Our target is a bacterial universal stress protein.

Here is its sequence: MFTNDVSYTNILCPVDFSETSRKAFYRAVGYARLFGAKLTILHVREGGPPSSVDDVEEDHNELTRLEEGLVRRLDELEEDGKVSREERDRMFLEIRGGKPWLEILRFATDDAADLIVMGTHGHTGFRHIFMGSQADRVIRRAKCDVLTVKPDNYDPKLDLS

And here is the starting design, a minibinder of 63 residues: MEIEIKINFVDDQFKDVKEILKFIEEEGFEFKLDIEMHFNLKPGAQSKSTLDILLTGKKKEEV

Predicted structure:
């Protein structure tokens, strides 16, 4: 049997729930299947820590809804034969608060991730700034491989002069 | 003086955690929270959560 030296066992996919991070999610599922790897979806919430009971409850409810949405998407993939129930046993959602680039790097280290699959562009406006600059910092500082996923209509500003 | 409390819970225990937080709030403590959540992404899996509570002071009693 011919084997390739490239192997991943623990894939991390940061998401901000933009269209670009959705594409990165599907790519990460594909790579997790290809390598038989664990897949962790990581969402890092920005904003100050909650300091009231009502704020904590609202955060908990929102995060539960995000989890339910990801489960539904995986249910659809399973129905389409694009993921198995056994592969889903190795798929997780983790939620942290803080600076996204820092928490991504911290989690990657703590969880011993060997591949990060992430988008380089986010939502327009505030979220666009969030993903772009965060991606640059993750790419430069990660000790593991990083695979960047481009949006479908990506137009690189290539200046060769 | 700062006091750190760490609570590990699953989803059906959130109501109990909420009661703990309500008590802390009613006693006039000021606090900061950090929530970490872990979900396995298969149907029927329970979340596992950690709530880290840092008590940073107490509001002055009615002046």
């Amino acid at each position: 049997m011919f084997t390739n030296d490239v192997s991943y066992t623990n894939i991390l996919c940061p998401v901000d729930f933009s269209e670009t991070s959705r594409k990165a999610f599907y790519r990460a599922v594909g790579y997790a299947r290809l390598f038989g790897a664990k897949l962790t979806i990581l969402h890092v919430r920005e904003g100050g820590p909650p300091s009231s009971v009502d704020d904590v409850e609202e955060d908990h409810n929102e995060l539960t809804r995000l989890e339910e949405g990801l489960v539904r998407r995986l249910d659809e993939l399973e129905e389409d034969g694009k993921v198995s129930r056994e592969e889903r046993d190795r798929m997780f959602l983790e939620i942290r608060g803080g600076k996204p680039w820092l928490e991504i790097l911290r989690f990657a280290t703590d969880d011993a991730a060997d591949l990060i699959v992430m988008g380089t562009h986010g939502h327009t406006g505030f979220r666009h700034i969030f993903m772009g600059s965060q991606a640059d910092r993750v790419i430069r500082r990660a000790k593991c491989d990083v695979l960047t996923v481009k949006p479908d209509n990506y137009d690189p500003k290539l200046d060769l002069s | 003086m700062e006091i750190e409390i760490k609570i590990n819970f699953v989803d059906d225990q959130f109501k109990d955690v909420k009661e703990i937080l309500k008590f802390i709030e009613e006693e006039g403590f000021e606090f900061k929270l950090d929530i970490e959540m872990h979900f396995n992404l298969k149907p029927g899996a329970q979340s596992k959560s950690t709530l880290d509570i840092l008590l940073t002071g107490k509001k002055k009693e009615e002046v």

All the structures and binding effects we discuss are computed, and none has been measured.

The first candidate, D11L/L33A, is predicted to help binding. In the binder's first helix, D11 only grazes the target's H60, whereas leucine rests against it. On the second strand, alanine gives up the side-chain contacts of L33 with target P50 and V56 but keeps the backbone hydrogen bond to P50. Binder N40 also loses its hydrogen bond to the backbone of target D89. We cannot divide the credit between the substitutions, and both enter the parent sequence, our best design so far.

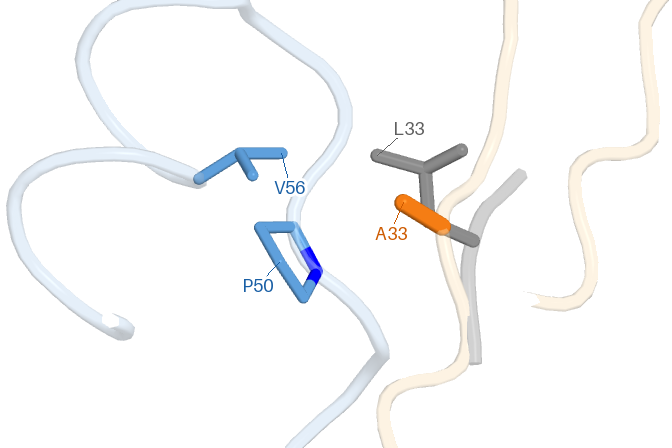
L33A beside target P50 and V56, with the old side chain in gray, the new one in orange and target residues in blue. Only one of the repeated predictions is pictured each time, with dashes for its possible hydrogen bonds; the description keeps to bonds found in a majority of the models.

Now take F9Y. Predicted outcome: a gain of affinity. The phenylalanine, on the binder's first strand, has no steady contact with the target. Tyrosine lies against target H60 and hydrogen-bonds to it, while binder I35 picks up a contact with target L63. The added hydroxyl probably gives the ring a way to engage the histidine. We keep Y9.

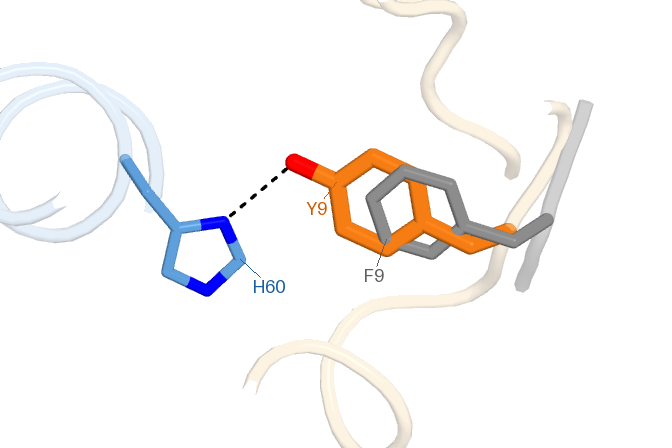
F9Y with target H60.

For F31R/P43E, predicted binding to the target is far lower. In the parent sequence, F31 on the second strand covers target S51, S52 and V53, and P43, in the loop after that strand, leans on target R85 and R88. The candidate cannot be placed reliably, so we have no new contacts to read. Losing the aromatic surface or the proline's rigidity could matter. We keep neither substitution.

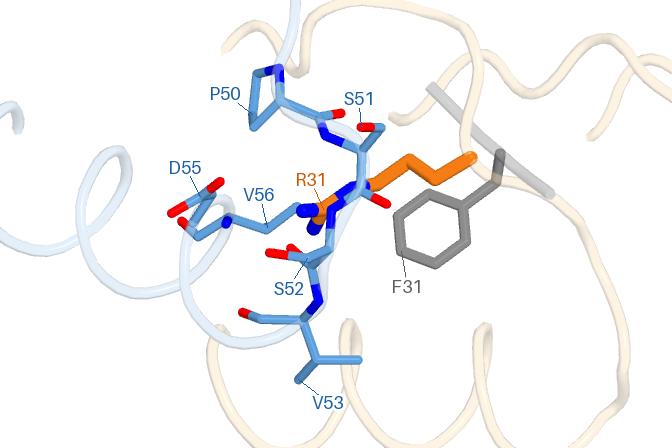
F31R near target S51, S52 and V53, with the candidate laid onto the earlier design's pose.

The L21R/K22R change seems to hurt badly in the prediction. Both positions are on the binder's first helix, where L21 touches target V56 and K22 touches target V53. The model finds no trustworthy arrangement for the new complex. Arginine's charged tip may suit these greasy valines poorly, especially in place of leucine, but neither substitution is tested alone. The parent sequence stands.

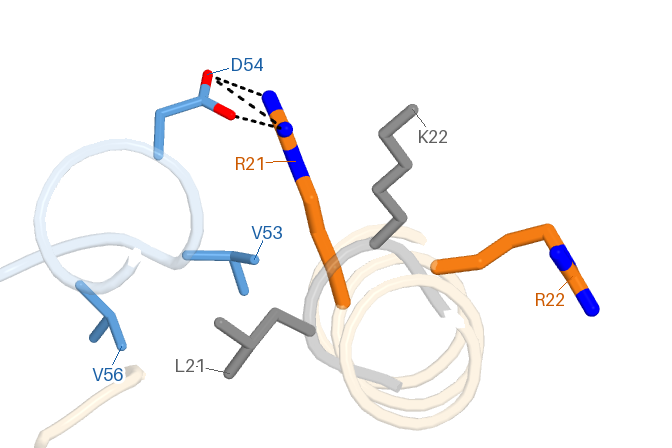
L21R/K22R near target V53, D54 and V56.

Next is F14S/K18R, with a large predicted loss of affinity. On the same binder helix, F14 spreads across target V56, E57 and H60, while K18 touches V53 and forms a salt bridge with E57. The candidate's binding geometry is too uncertain to interpret. Arginine preserves the charge, whereas serine removes a whole ring, so I suspect position 14, though the pair cannot prove it. We drop both.

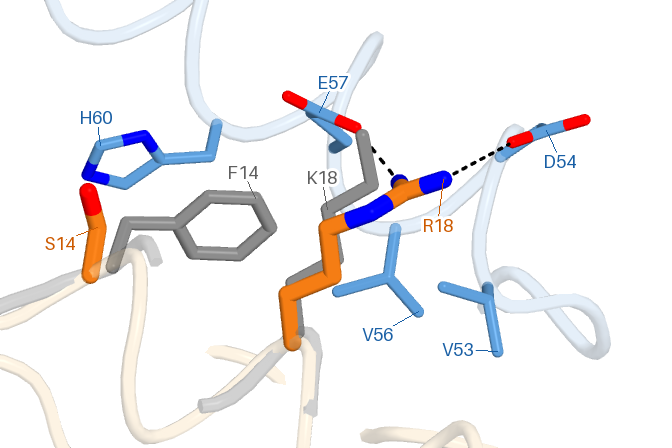
F14S/K18R near target V53, V56, E57 and H60.

For F14L/E36W, computed binding is lower. Leucine at binder position 14 still reaches target E57 and H60 but no longer V56. On the second strand, tryptophan keeps the contact that E36 makes with target R96 but cannot form its salt bridge. Binder H38 gains a contact with target F92. Either loss could explain the decline, and the parent sequence stays.

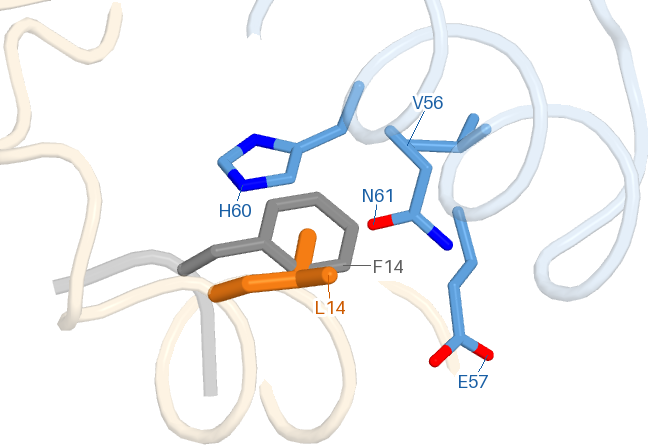
F14L with target V56, E57 and H60.

The F14M change, on its own, is predicted to hurt. Methionine touches the same target residues as phenylalanine, V56, E57 and H60, so the contacts alone do not explain the result. A flat, rigid ring may fit this helical surface better than a flexible chain does. We stay with F14.

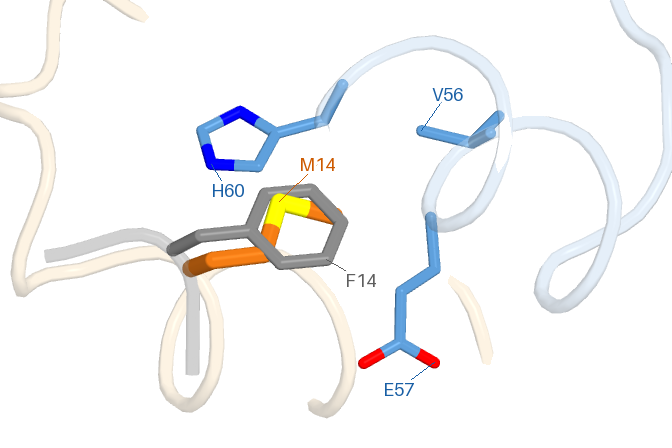
F14M with target V56, E57 and H60.

Consider K42R. Predicted outcome: essentially no change in affinity. This lysine, in the loop following the binder's second strand, lies against target D89. Arginine forms a salt bridge with D89 and also touches R88. Perhaps an exposed charge pair gains little over contact with water. The parent sequence keeps its lysine.

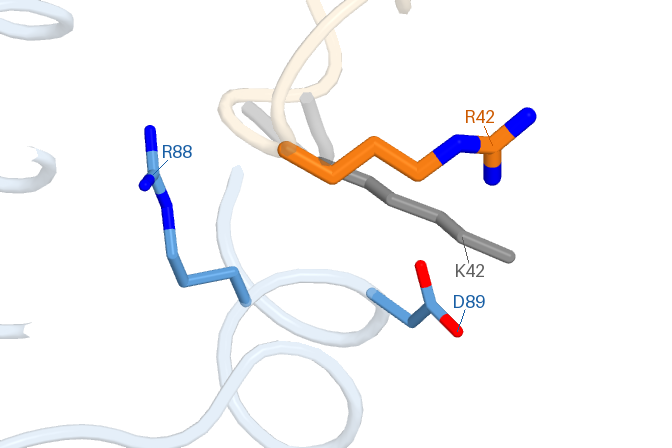
K42R with target R88 and D89.

For F14I/L41M, predicted binding is weaker. Isoleucine at binder position 14 holds on to target H60 but loses V56 and E57. Binder L41 is a loop residue nestled among target L70, L74, M91, F92 and L93, with backbone hydrogen bonds to R88 and M91. Methionine preserves all of this and also reaches the target's I41. Elsewhere, binder L11 engages target H60, and binder S49 hydrogen-bonds to target E67. The reduced coverage at position 14 is the likelier cause, although it is not isolated. Neither substitution goes forward.

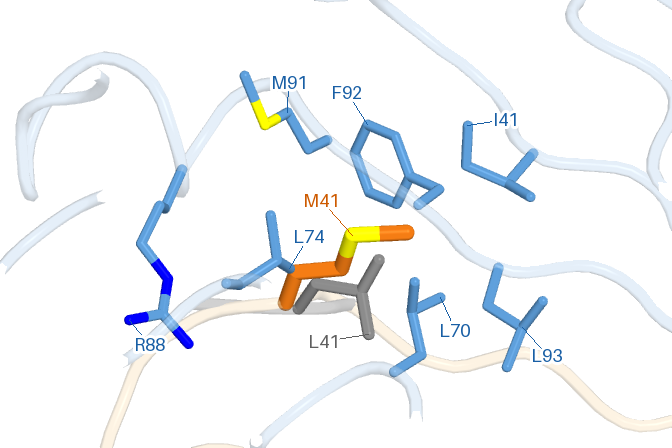
L41M among target I41, L70, L74, M91, F92 and L93.

The M37R change appears to hurt computed binding. M37, on the binder's second strand, touches target L63 and I95 and pairs with the I95 backbone. Arginine retains these interactions and adds hydrogen bonds to target H60, T64 and the backbone of L63. Those additions do not explain a loss. One possibility is that the charge is partly buried without an acidic partner. The parent sequence is unchanged.

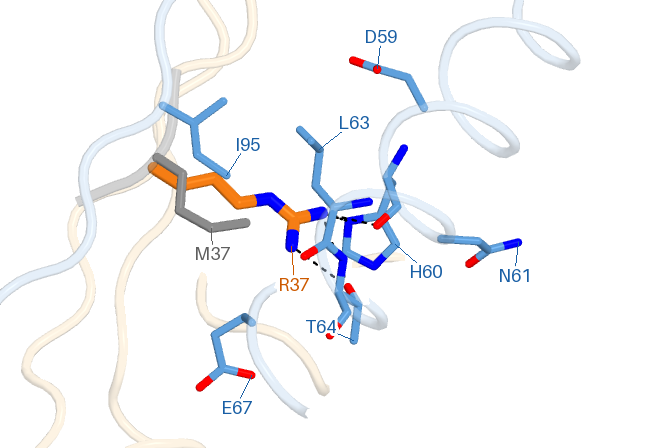
M37R with target H60, L63, T64, E67 and I95.

Then comes D34L/M37R, with a large predicted gain of affinity. On the second strand, D34 only brushes target P49 and G97, whereas leucine settles against G97. R37 again touches target L63 and I95 and hydrogen-bonds to H60, T64 and the I95 backbone, but now it also forms a salt bridge with E67. Binder L21, I35 and H38 gain contacts with target V53, V56 and F92, respectively.

This candidate differs from the previous one only by D34L, so the leucine makes the difference when R37 is present. It may seat the strand so that the arginine's charge finds a partner. We do not know what it would do alone, and both substitutions join the parent sequence.

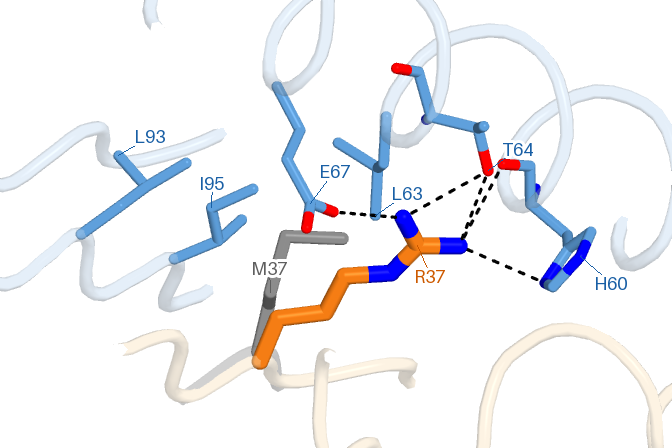
M37R with target H60, L63, T64, E67 and I95.

For F39K, predicted binding to the target is higher. Further along the binder's second strand, F39 lies against target E67 and V71. Lysine gives up V71 but forms a salt bridge with E67, and the backbone hydrogen bond to target L93 survives. Binder L51 gains target V56, while binder I35 and R37 lose V56 and L63, respectively. A positive charge seems to suit the glutamate better than a ring does. We carry K39 forward.

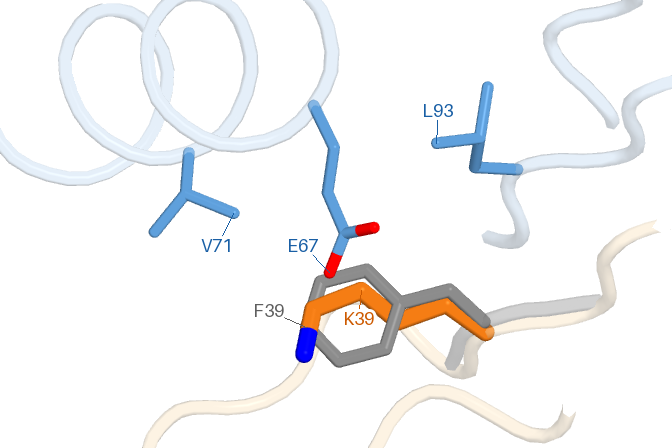
F39K with target E67, V71 and L93.

The H38L/P43A change is predicted to hurt severely. H38, on the second strand, rests on target F92 and E94 and hydrogen-bonds to E94, which a leucine side chain cannot do. Alanine replaces the loop proline that meets target R85 and R88. No dependable model of the complex emerges, so either substitution, or both, may be responsible. We keep neither.

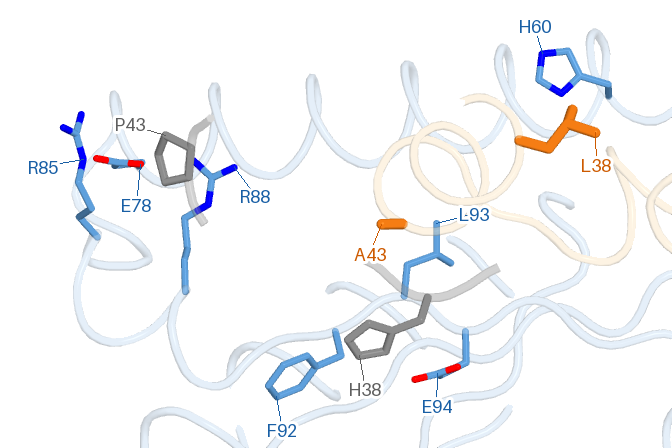
H38L/P43A near target R85, R88, F92 and E94, with the candidate laid onto the earlier design's pose.

Now F14Y/E36R. Predicted outcome: about the same affinity. Tyrosine at binder position 14 keeps target E57 and H60 and hydrogen-bonds to the E57 backbone, but loses V56. Arginine at 36 still touches target R96, now putting like charges close together. Binder Y9 loses its hydrogen bond to target H60, and binder L21 and L51 lose V53 and V56, respectively. The contacts do not readily explain why these costs leave the prediction level. The parent sequence stays.

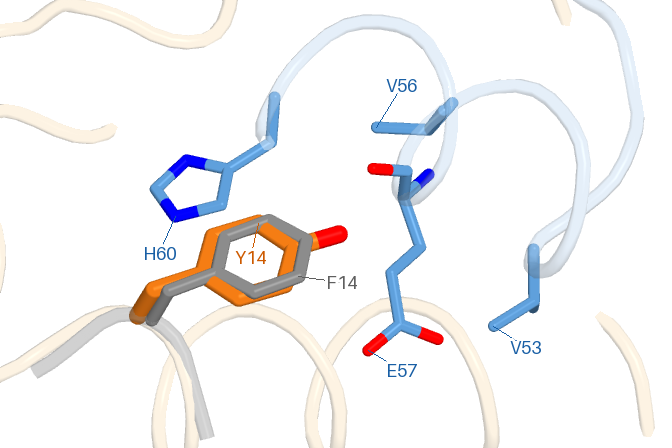
F14Y with target V56, E57 and H60.

For L41R, computed binding is far lower. Of the hydrophobic cluster around the binder's leucine, arginine touches only target F92, and the backbone hydrogen bonds to R88 and M91 disappear. Binder Y9, H38 and N40 lose interactions too, although R37 regains target L63. Methionine fitted this site, so the pocket probably rejects the charge more than the length. We retain L41.

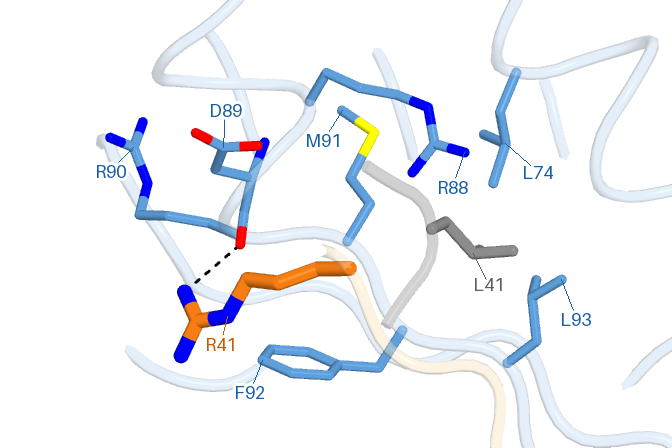
L41R with target L74, R88, M91, F92 and L93.

The K42R change, made in the current parent sequence, seems to do nothing to predicted binding. Lysine and arginine both simply lie against target D89, with no salt bridge this time. This loop position appears to accept either basic residue, and we leave it as lysine.

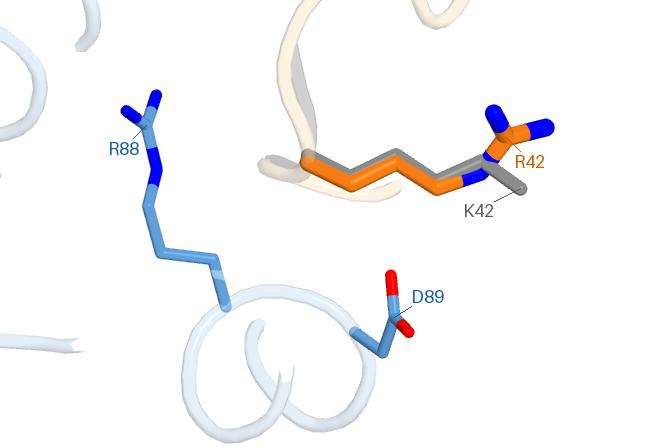
K42R with target R88 and D89.

Take A33I/P43S, where the prediction is a loss of affinity. Isoleucine on the second strand keeps the backbone hydrogen bond to target P50 and reaches V56, while binder L51 loses its own contact with V56. Serine, unlike the loop proline, misses target R85 and only skims R88. Binder R37 regains target L63. Crowding near V56 or a looser loop could account for the result, and we drop both.

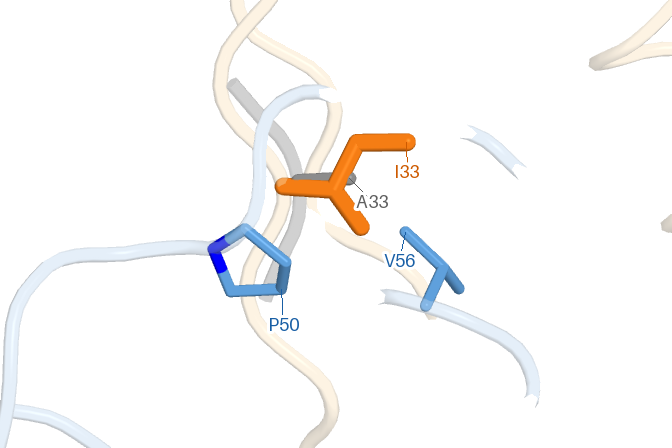
A33I with target P50 and V56.

For F14Y/L21F, predicted binding is lower. On the binder's helix, tyrosine again keeps target E57 and H60 but loses V56, this time without a hydrogen bond to the E57 backbone. Phenylalanine at 21 touches target V53 and V56, just as leucine does. Binder Y9 loses its hydrogen bond to H60, and binder L51 loses V56. The bulkier pair may disturb the fit, but we cannot single out either one. The parent sequence stands.

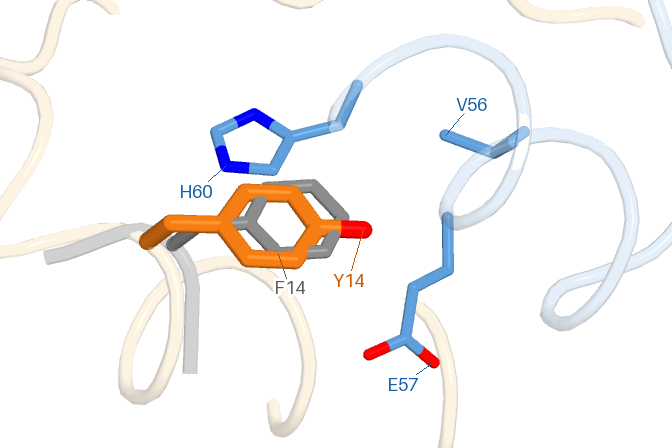
F14Y with target V56, E57 and H60.

The best design overall is therefore the one reached with F39K, carrying F9Y/D11L/L33A/D34L/M37R/F39K. It is predicted to bind far better than the starting design, and its interface is modelled with confidence.

Here is its sequence: MEIEIKINYVLDQFKDVKEILKFIEEEGFEFKALIERHKNLKPGAQSKSTLDILLTGKKKEEV

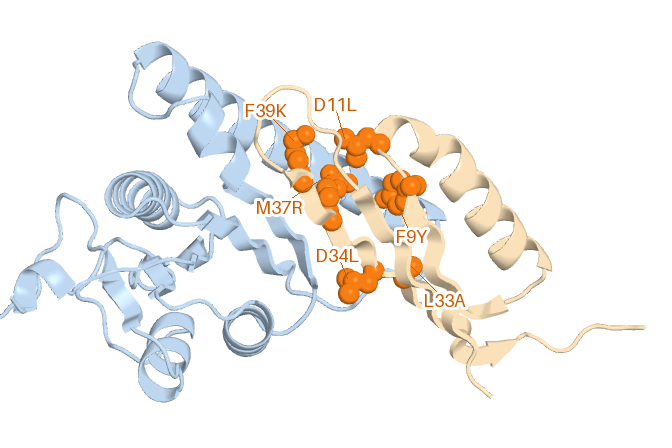
The final complex, with the target in pale blue, the binder in pale orange and side chains that differ from the start as orange spheres.

So what does this target want? The predictions favor a binder strand and loop that hydrogen-bond through their backbone, from positions 33, 37, 39 and 41 to target P50, I95, L93 and M91. They favor leucine at 41 in the hydrophobic pocket, and lysine at 39 facing target E67. Arginine at 37 shares that glutamate, but is favored only in company with leucine at 34. Around target V53, V56 and H60, they favor phenylalanine at binder position 14, leucine at 21 and a hydrogen-bonding tyrosine at 9. Position 42 takes lysine or arginine.

The evidence for keeping F31, A33, H38 and P43 in the binder is less direct, since they change only in pairs. The predictions argue against arginine at 41 and nonaromatic replacements at 14, and more tentatively against charge at 21 or 31. Above all, they favor matching each side chain to its surroundings, because extra contacts alone do not reliably improve computed binding.